# Side-chain changes in a minibinder for a carboxymuconolactone decarboxylase family protein

The target was a carboxymuconolactone decarboxylase family protein from Actinomycetes.

Target sequence: MNERFQRGAARQAELGGPGGIRGRVYGQLADIAPDLHRFAVEFAYGDIHSRPGLDAGRRELVIIGALIALGDTRPQLEAHLGSALNAGVTPGEIVEAVLQALPYAGFPRVLSAMTVARGVLAARDLLPLTDSIAQ

Starting minibinder: SISYDAAMAVAAKLLKEPEDYLRLEPMVDDTFFEKTESEEDRQAAVRRMLRRLESYLKSRGYSDEDTARVVQAQYDFFN

Modelled complex:
Amino acid sequence: MNERFQRGAARQAELGGPGGIRGRVYGQLADIAPDLHRFAVEFAYGDIHSRPGLDAGRRELVIIGALIALGDTRPQLEAHLGSALNAGVTPGEIVEAVLQALPYAGFPRVLSAMTVARGVLAARDLLPLTDSIAQ
Amino acid sequence: SISYDAAMAVAAKLLKEPEDYLRLEPMVDDTFFEKTESEEDRQAAVRRMLRRLESYLKSRGYSDEDTARVVQAQYDFFN
């Protein structure tokens, strides 16, 4: 395999862990567009996500913000919320990042994204949130 | 045992084609999440997956040595 693929695969495995939704999402498209997964591994992860200038957790927060603003991105949003947690972003930081999108993406997209975030946190037994996000 | 990303790193190092790596991932993921009623049943599921993986890699032309290393890393992840 080429270096771009190897680098991207390593980063994706580090962030996705076993049961990665991205593998299954691309897997069901393998009969029509198999190269989509390879493009994501090589380009999104190998060429961009693996750059040294920003850590993985901060990169995941930028991705989450972009997905919120696009809307209708639940599978990708779920996957990247999980990747953020795996990169060391805390549950409180997840909530703050979603809230930060509100002035720019509006209530409908943020309410939908917060609902997705709640589901991801609940599945990991990370709710209710504790003193780290005291208001 | 070893972590999932350590086991997948062995595959990324030894497999020559992206297709071979990308087809391995669902086999491992599906086996990891398979509902089983006992540790004995879980180990049987792992062994079935490892045999499928071995057969697949040999059909792709990998050496017995490289196949064994990839398969062993997956075994170590599950145990």

Nothing here was measured: all structures and outcomes are computed predictions.

1. Tyrosine in place of the binder's Phe32 left predicted affinity about the same, so the starting design remained the parent sequence, the best so far and the basis for the next variant. Both rings, on helix 2, rested against target Pro18, and the added hydroxyl found no partner on the target.

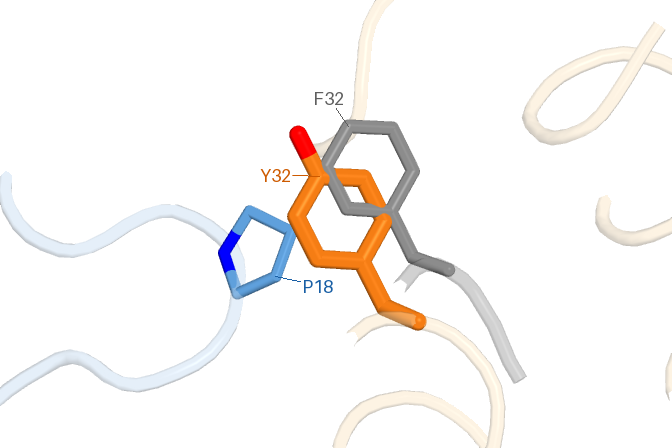
Tyrosine (orange) in place of binder Phe32 (gray), beside target Pro18 (blue). Throughout, dashed lines are the polar contacts of just the one model drawn; the description keeps to bonds found in a majority of the models.

2. With tyrosine in place of Phe77, on binder helix 4, predicted affinity decreased. Phenylalanine had lain against Pro18 in a target loop. The variant could not be placed reliably on the target, so any cost of burying a polar hydroxyl there remained a guess.

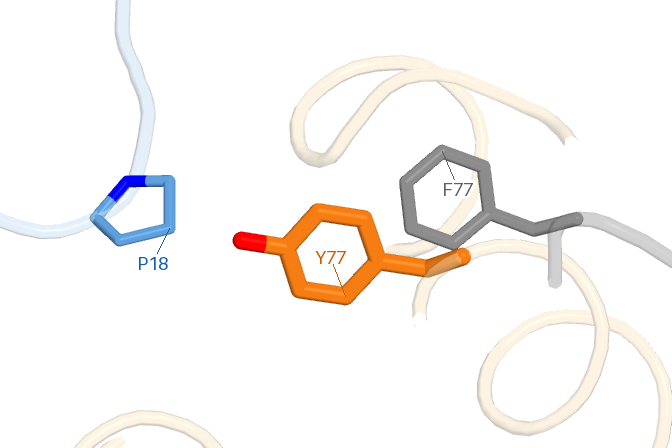
Tyrosine in place of binder Phe77, with target Pro18.

3. Isoleucine in place of the binder's own Pro18 made a poorer predicted binder. This proline, at the start of helix 2, had nestled against target Met1, Phe5 and Arg38, whereas the variant's binding position was uncertain. Proline often suits the first turn of a helix, and its compact ring may have fitted this patch better than a branched side chain.

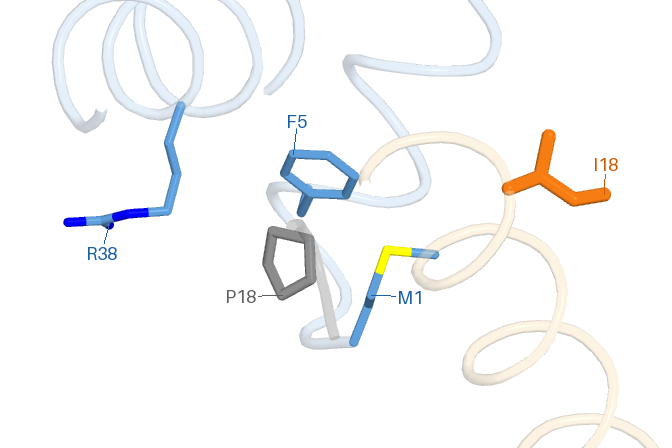
Isoleucine in place of binder Pro18, overlaid on the parent's pose beside target Met1, Phe5 and Arg38.

4. Histidine in place of Phe33, on binder helix 2, had a neutral predicted effect and was not kept. Phenylalanine had touched target Pro18 and Gly19, while histidine reached only Gly19. Contact with the proline from this position appeared dispensable.

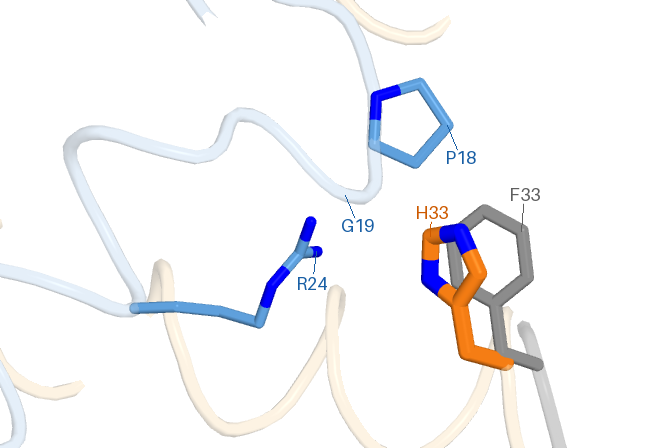
Histidine in place of binder Phe33, near target Pro18, Gly19 and Arg24.

5. Tyrosine in place of Glu17, in a binder loop, made no real difference to predicted affinity, and the parent sequence stood. Either residue only grazed target Met1, which probably left the aromatic ring little surface to bury.

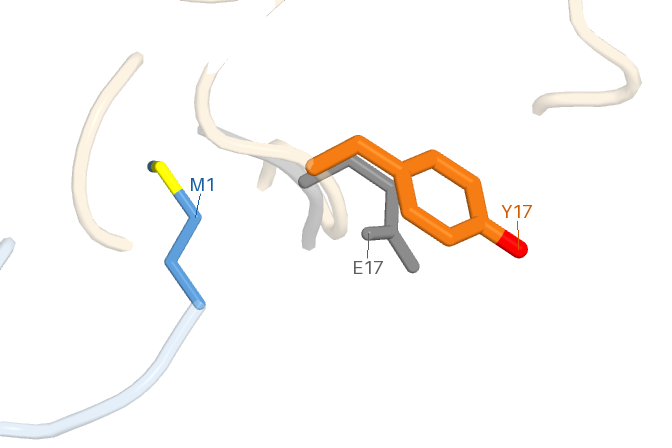
Tyrosine in place of binder Glu17, with target Met1.

6. With alanine in place of Asp5, on binder helix 1, predicted affinity was far higher, and the variant became the parent sequence. Aspartate had lain against target Ala13; alanine touched both Ala13 and Glu14. Removing a negative charge near that glutamate plausibly relieved repulsion, and alanine also favors helices. Elsewhere, binder Glu25 gained a salt bridge with target Arg22, while binder Lys16 lost its backbone hydrogen bond with target Met1, suggesting that the interface had shifted.

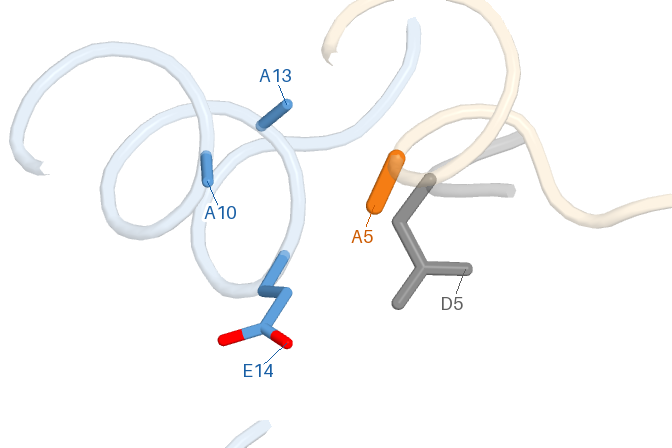
Alanine in place of binder Asp5, facing target Ala10, Ala13 and Glu14.

7. Tyrosine in place of binder Phe77, now tested on the new parent sequence, had a negative predicted effect. This time the tyrosine was modelled against target Pro18, just as phenylalanine had been. The contacts did not explain the loss, although a preference for a purely nonpolar ring would fit both tests of this mutation.

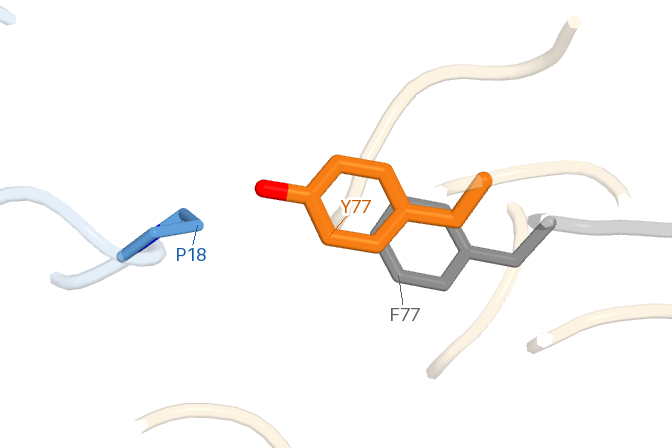
Tyrosine in place of binder Phe77, next to target Pro18.

8. Aspartate in place of Arg48, on binder helix 3, lowered predicted affinity. Neither residue made lasting contact with the target, yet binder Asp29 lost its contact with target Pro18 and its hydrogen bond to the backbone of target Gly19. The charge reversal may have acted indirectly, by unsettling the binder around Asp29.

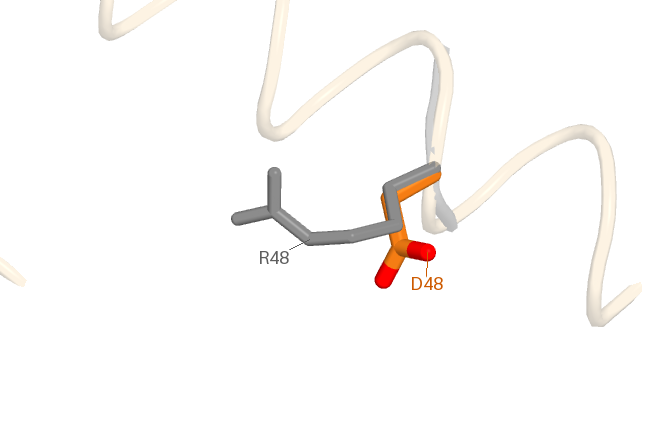
Aspartate in place of binder Arg48, with the parent overlaid on the variant's pose and no target residue near enough to show.

9. The next variant combined lysine in place of binder Glu17, proline in place of Leu22 and leucine in place of Phe32, and it was a far poorer predicted binder. The original residues had, respectively, brushed target Met1 and rested on target His37 and Pro18; no dependable arrangement emerged for their replacements. A proline within helix 2 was a natural suspect, since it cannot donate a backbone hydrogen bond, but it was not tested alone.

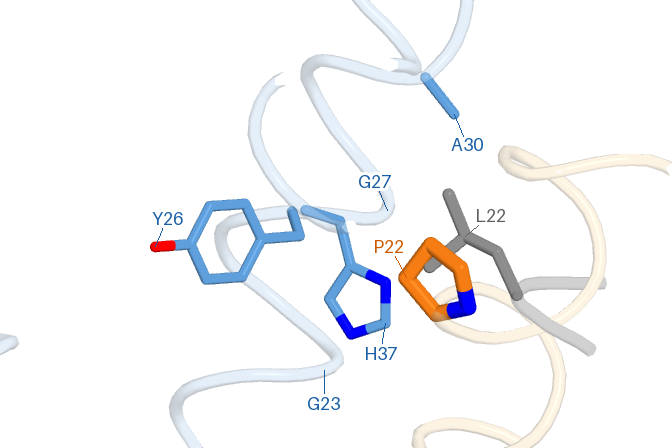
Proline in place of binder Leu22, with target Gly23, Tyr26, Gly27, Ala30 and His37.

10. Isoleucine in place of Ala12, on binder helix 1, increased predicted affinity and joined Ala5 in the parent sequence. Alanine had touched only target Gln6. Isoleucine spread across Gln6, Ala9 and Ala10, and formed a backbone hydrogen bond to Gln6. The small alanines of this target helix seemed to leave room for a larger hydrophobic group. Binder Lys16 also regained its backbone bond with target Met1, and binder Leu22 reached target Arg38, although binder Ala5 lost touch with target Ala13.

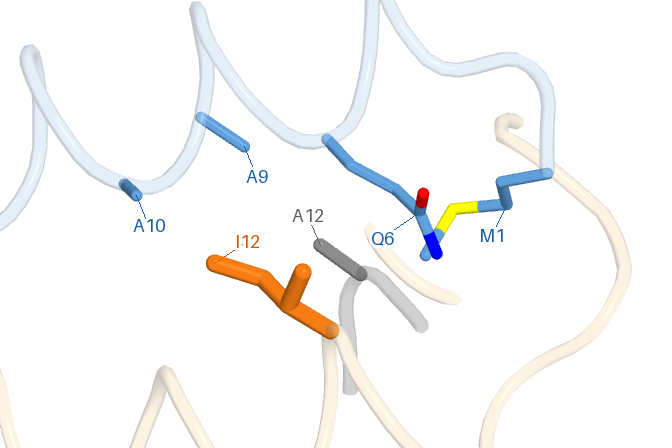
Isoleucine in place of binder Ala12, with target Met1, Gln6, Ala9 and Ala10.

11. When the binder carried tryptophan in place of Ile12, valine in place of Pro18 and glutamine in place of Phe33, predicted affinity decreased sharply. The old side chains had covered the target's first helix, its Met1 and Arg38, and its loop at Pro18 and Gly19. The new complex was too uncertain to interpret. Tryptophan may have been too bulky, and valine is branched like the isoleucine tried earlier at that position, but their shares could not be separated.

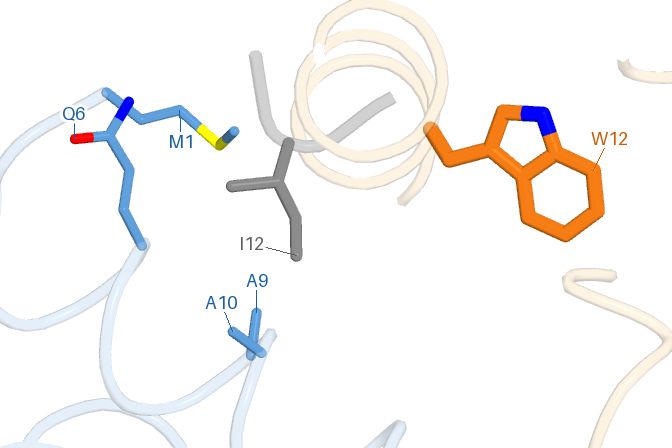
Tryptophan in place of binder Ile12, overlaid on the parent's pose near target Met1, Gln6, Ala9 and Ala10.

12. Serine in place of Tyr4, on binder helix 1, had a strongly negative predicted effect. Tyrosine had stretched across target Ala13, Gly17 and Pro18 and hydrogen-bonded to target Arg22, while serine kept only the Pro18 contact. Binder Met8 also parted from target Ala13, and binder Asp29 lost its hydrogen bond to target Gly19. Serine was probably too short to bridge the target's helix and the loop after it.

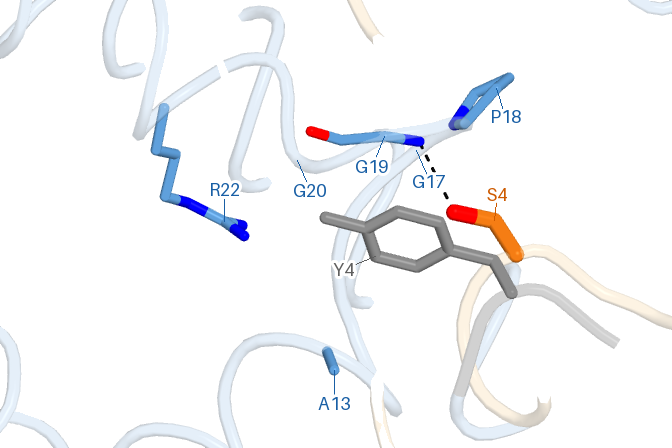
Serine in place of binder Tyr4, with target Ala13, Gly17 through Gly20, and Arg22.

13. Methionine in place of binder Ala5, tryptophan in place of Pro18 and glutamine in place of Glu25 together gave lower predicted affinity. Methionine still met target Glu14, and tryptophan kept the proline's target partners, Met1, Phe5 and Arg38. Glutamine stayed against target Arg22 but, being neutral, could not form the salt bridge. Binder Ile12 also lost its backbone hydrogen bond to target Gln6. Either loss could have contributed, as could the bulk of tryptophan.

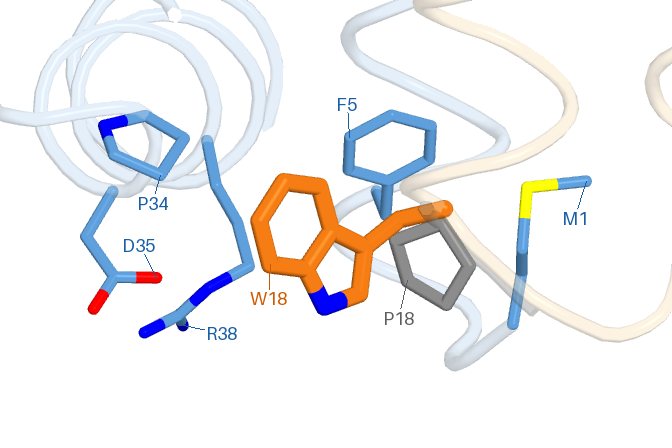
Tryptophan in place of binder Pro18, among target Met1, Phe5, Pro34, Asp35 and Arg38.

14. A variant with leucine in place of Ile12, methionine in place of Leu22 and aspartate in place of Glu25 was a poorer predicted binder. Leucine extended to target Met1 and Phe5 but lacked the backbone bond to Gln6, and methionine retained target Phe5, His37 and Arg38. The shorter aspartate touched target Gly23 and gave up the salt bridge with Arg22. Binder Asp29, meanwhile, traded target Pro18 for Arg24. These mutations preserved chemical character, so shape and reach presumably mattered, though none could be singled out.

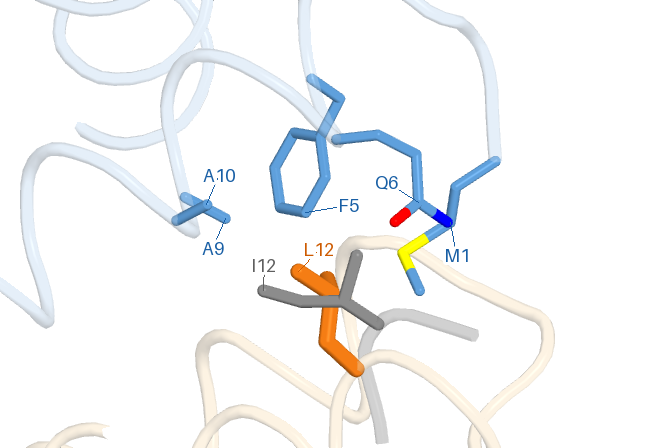
Leucine in place of binder Ile12, with target Met1, Phe5, Gln6, Ala9 and Ala10.

15. With asparagine in place of binder Glu17, predicted affinity was essentially unchanged, and glutamate stayed. Like glutamate and tyrosine before it, asparagine merely skimmed target Met1, as expected of a tolerant position at the rim of the interface.

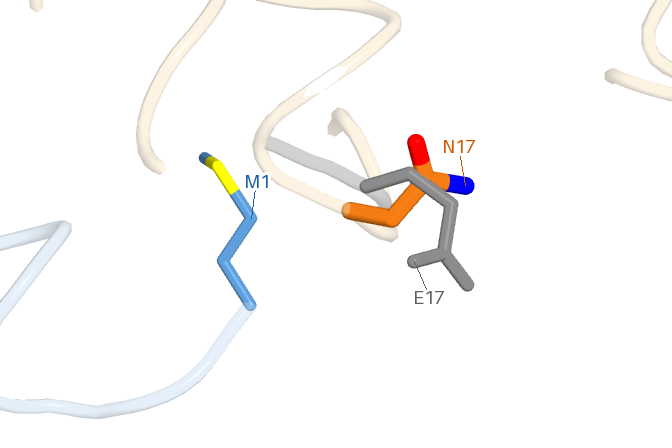
Asparagine in place of binder Glu17, beside target Met1.

16. For alanine in place of binder Tyr4, isoleucine in place of Met8 and serine in place of Asp29, predicted affinity was much lower. Alanine touched only target Pro18, while isoleucine kept the contact with target Ala13. Serine lay against target Gly19 and Arg24 without aspartate's hydrogen bond to the Gly19 backbone. Further off, binder Ile12 lost its bond to target Gln6, and binder Pro18 and Glu25 lost their packing against target Arg38 and Arg22, respectively. Given variant 12, removing the tyrosine likely accounted for some of the drop.

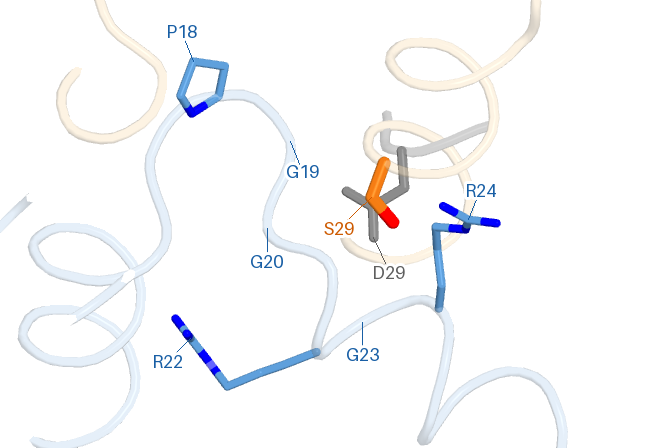
Serine in place of binder Asp29, with target Pro18 through Gly20 and Arg22 through Arg24.

17. Proline in place of binder Ala5, tyrosine in place of Phe32 and leucine in place of Phe33 had a positive predicted effect, and all three entered the parent sequence. Proline kept the contact with target Glu14, and tyrosine that with target Pro18. Leucine touched only target Gly19, and binder Asp29 also lost contact with target Pro18. These contacts did not account for the gain. Proline might have stiffened the beginning of helix 1, but it was not tested separately, and the tyrosine alone had been neutral in the starting design.

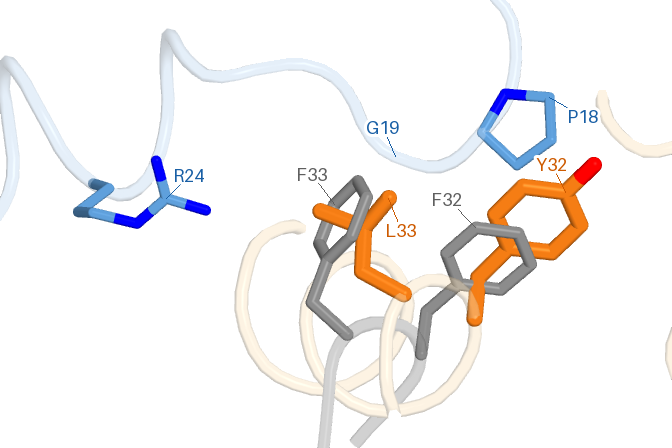
Leucine in place of binder Phe33 and tyrosine in place of Phe32, near target Pro18, Gly19 and Arg24.

18. Leucine in place of Tyr4 produced a far poorer predicted binder. It preserved the contacts with target Gly17 and Pro18 but no longer reached target Ala13. Hydrophobicity alone was apparently not enough: together with the serine result, this suggested a need for the length and flat face of tyrosine.

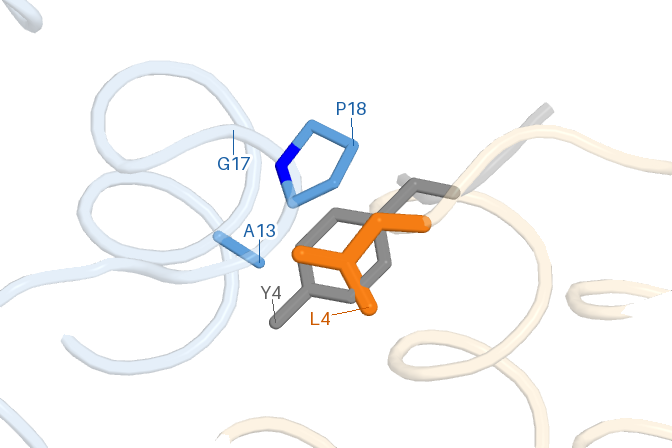
Leucine in place of binder Tyr4, with target Ala13, Gly17 and Pro18.

The best design overall was variant 17, with far higher predicted affinity than the start and a confidently modelled interface. It carried proline in place of Asp5, isoleucine in place of Ala12, tyrosine in place of Phe32 and leucine in place of Phe33.

Final sequence: SISYPAAMAVAIKLLKEPEDYLRLEPMVDDTYLEKTESEEDRQAAVRRMLRRLESYLKSRGYSDEDTARVVQAQYDFFN

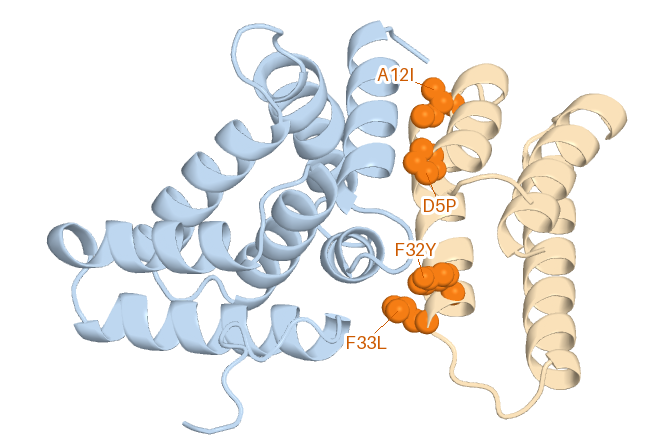
The final complex, with the target pale blue, the binder pale orange and the side chains that differ from the start as orange spheres.

Along the target's first helix, the predictions favored a closely fitted, mostly nonpolar binder surface. That meant tyrosine at binder position 4, spanning target Ala13, Gly17 and Pro18; a small, uncharged alanine or proline at position 5, beside target Glu14; and isoleucine at position 12, over target Gln6, Ala9 and Ala10. Binder Met8 lay between them on target Ala13. Around target Phe5, the best design kept binder Pro18, Tyr21 and Leu22, while the backbone of binder Lys16 bonded to target Met1.

At the target's glycine-rich loop, the predictions favored phenylalanine over tyrosine at binder position 77, against target Pro18. They were also consistent with keeping binder Asp29 for its hydrogen bond to target Gly19, and binder Glu25, although neither was mutated alone and the latter's salt bridge with target Arg22 was not among the final contacts. Binder positions 17, 32 and 33 were more forgiving.

The predictions weighed most heavily against a smaller side chain at binder position 4 and aspartate at position 5. They also disfavored isoleucine in place of binder Pro18 and a charge reversal at binder Arg48, even though that residue had no steady hold on the target. Tryptophan at position 12 and proline at position 22 deserved caution, with the caveat that each appeared only alongside other mutations.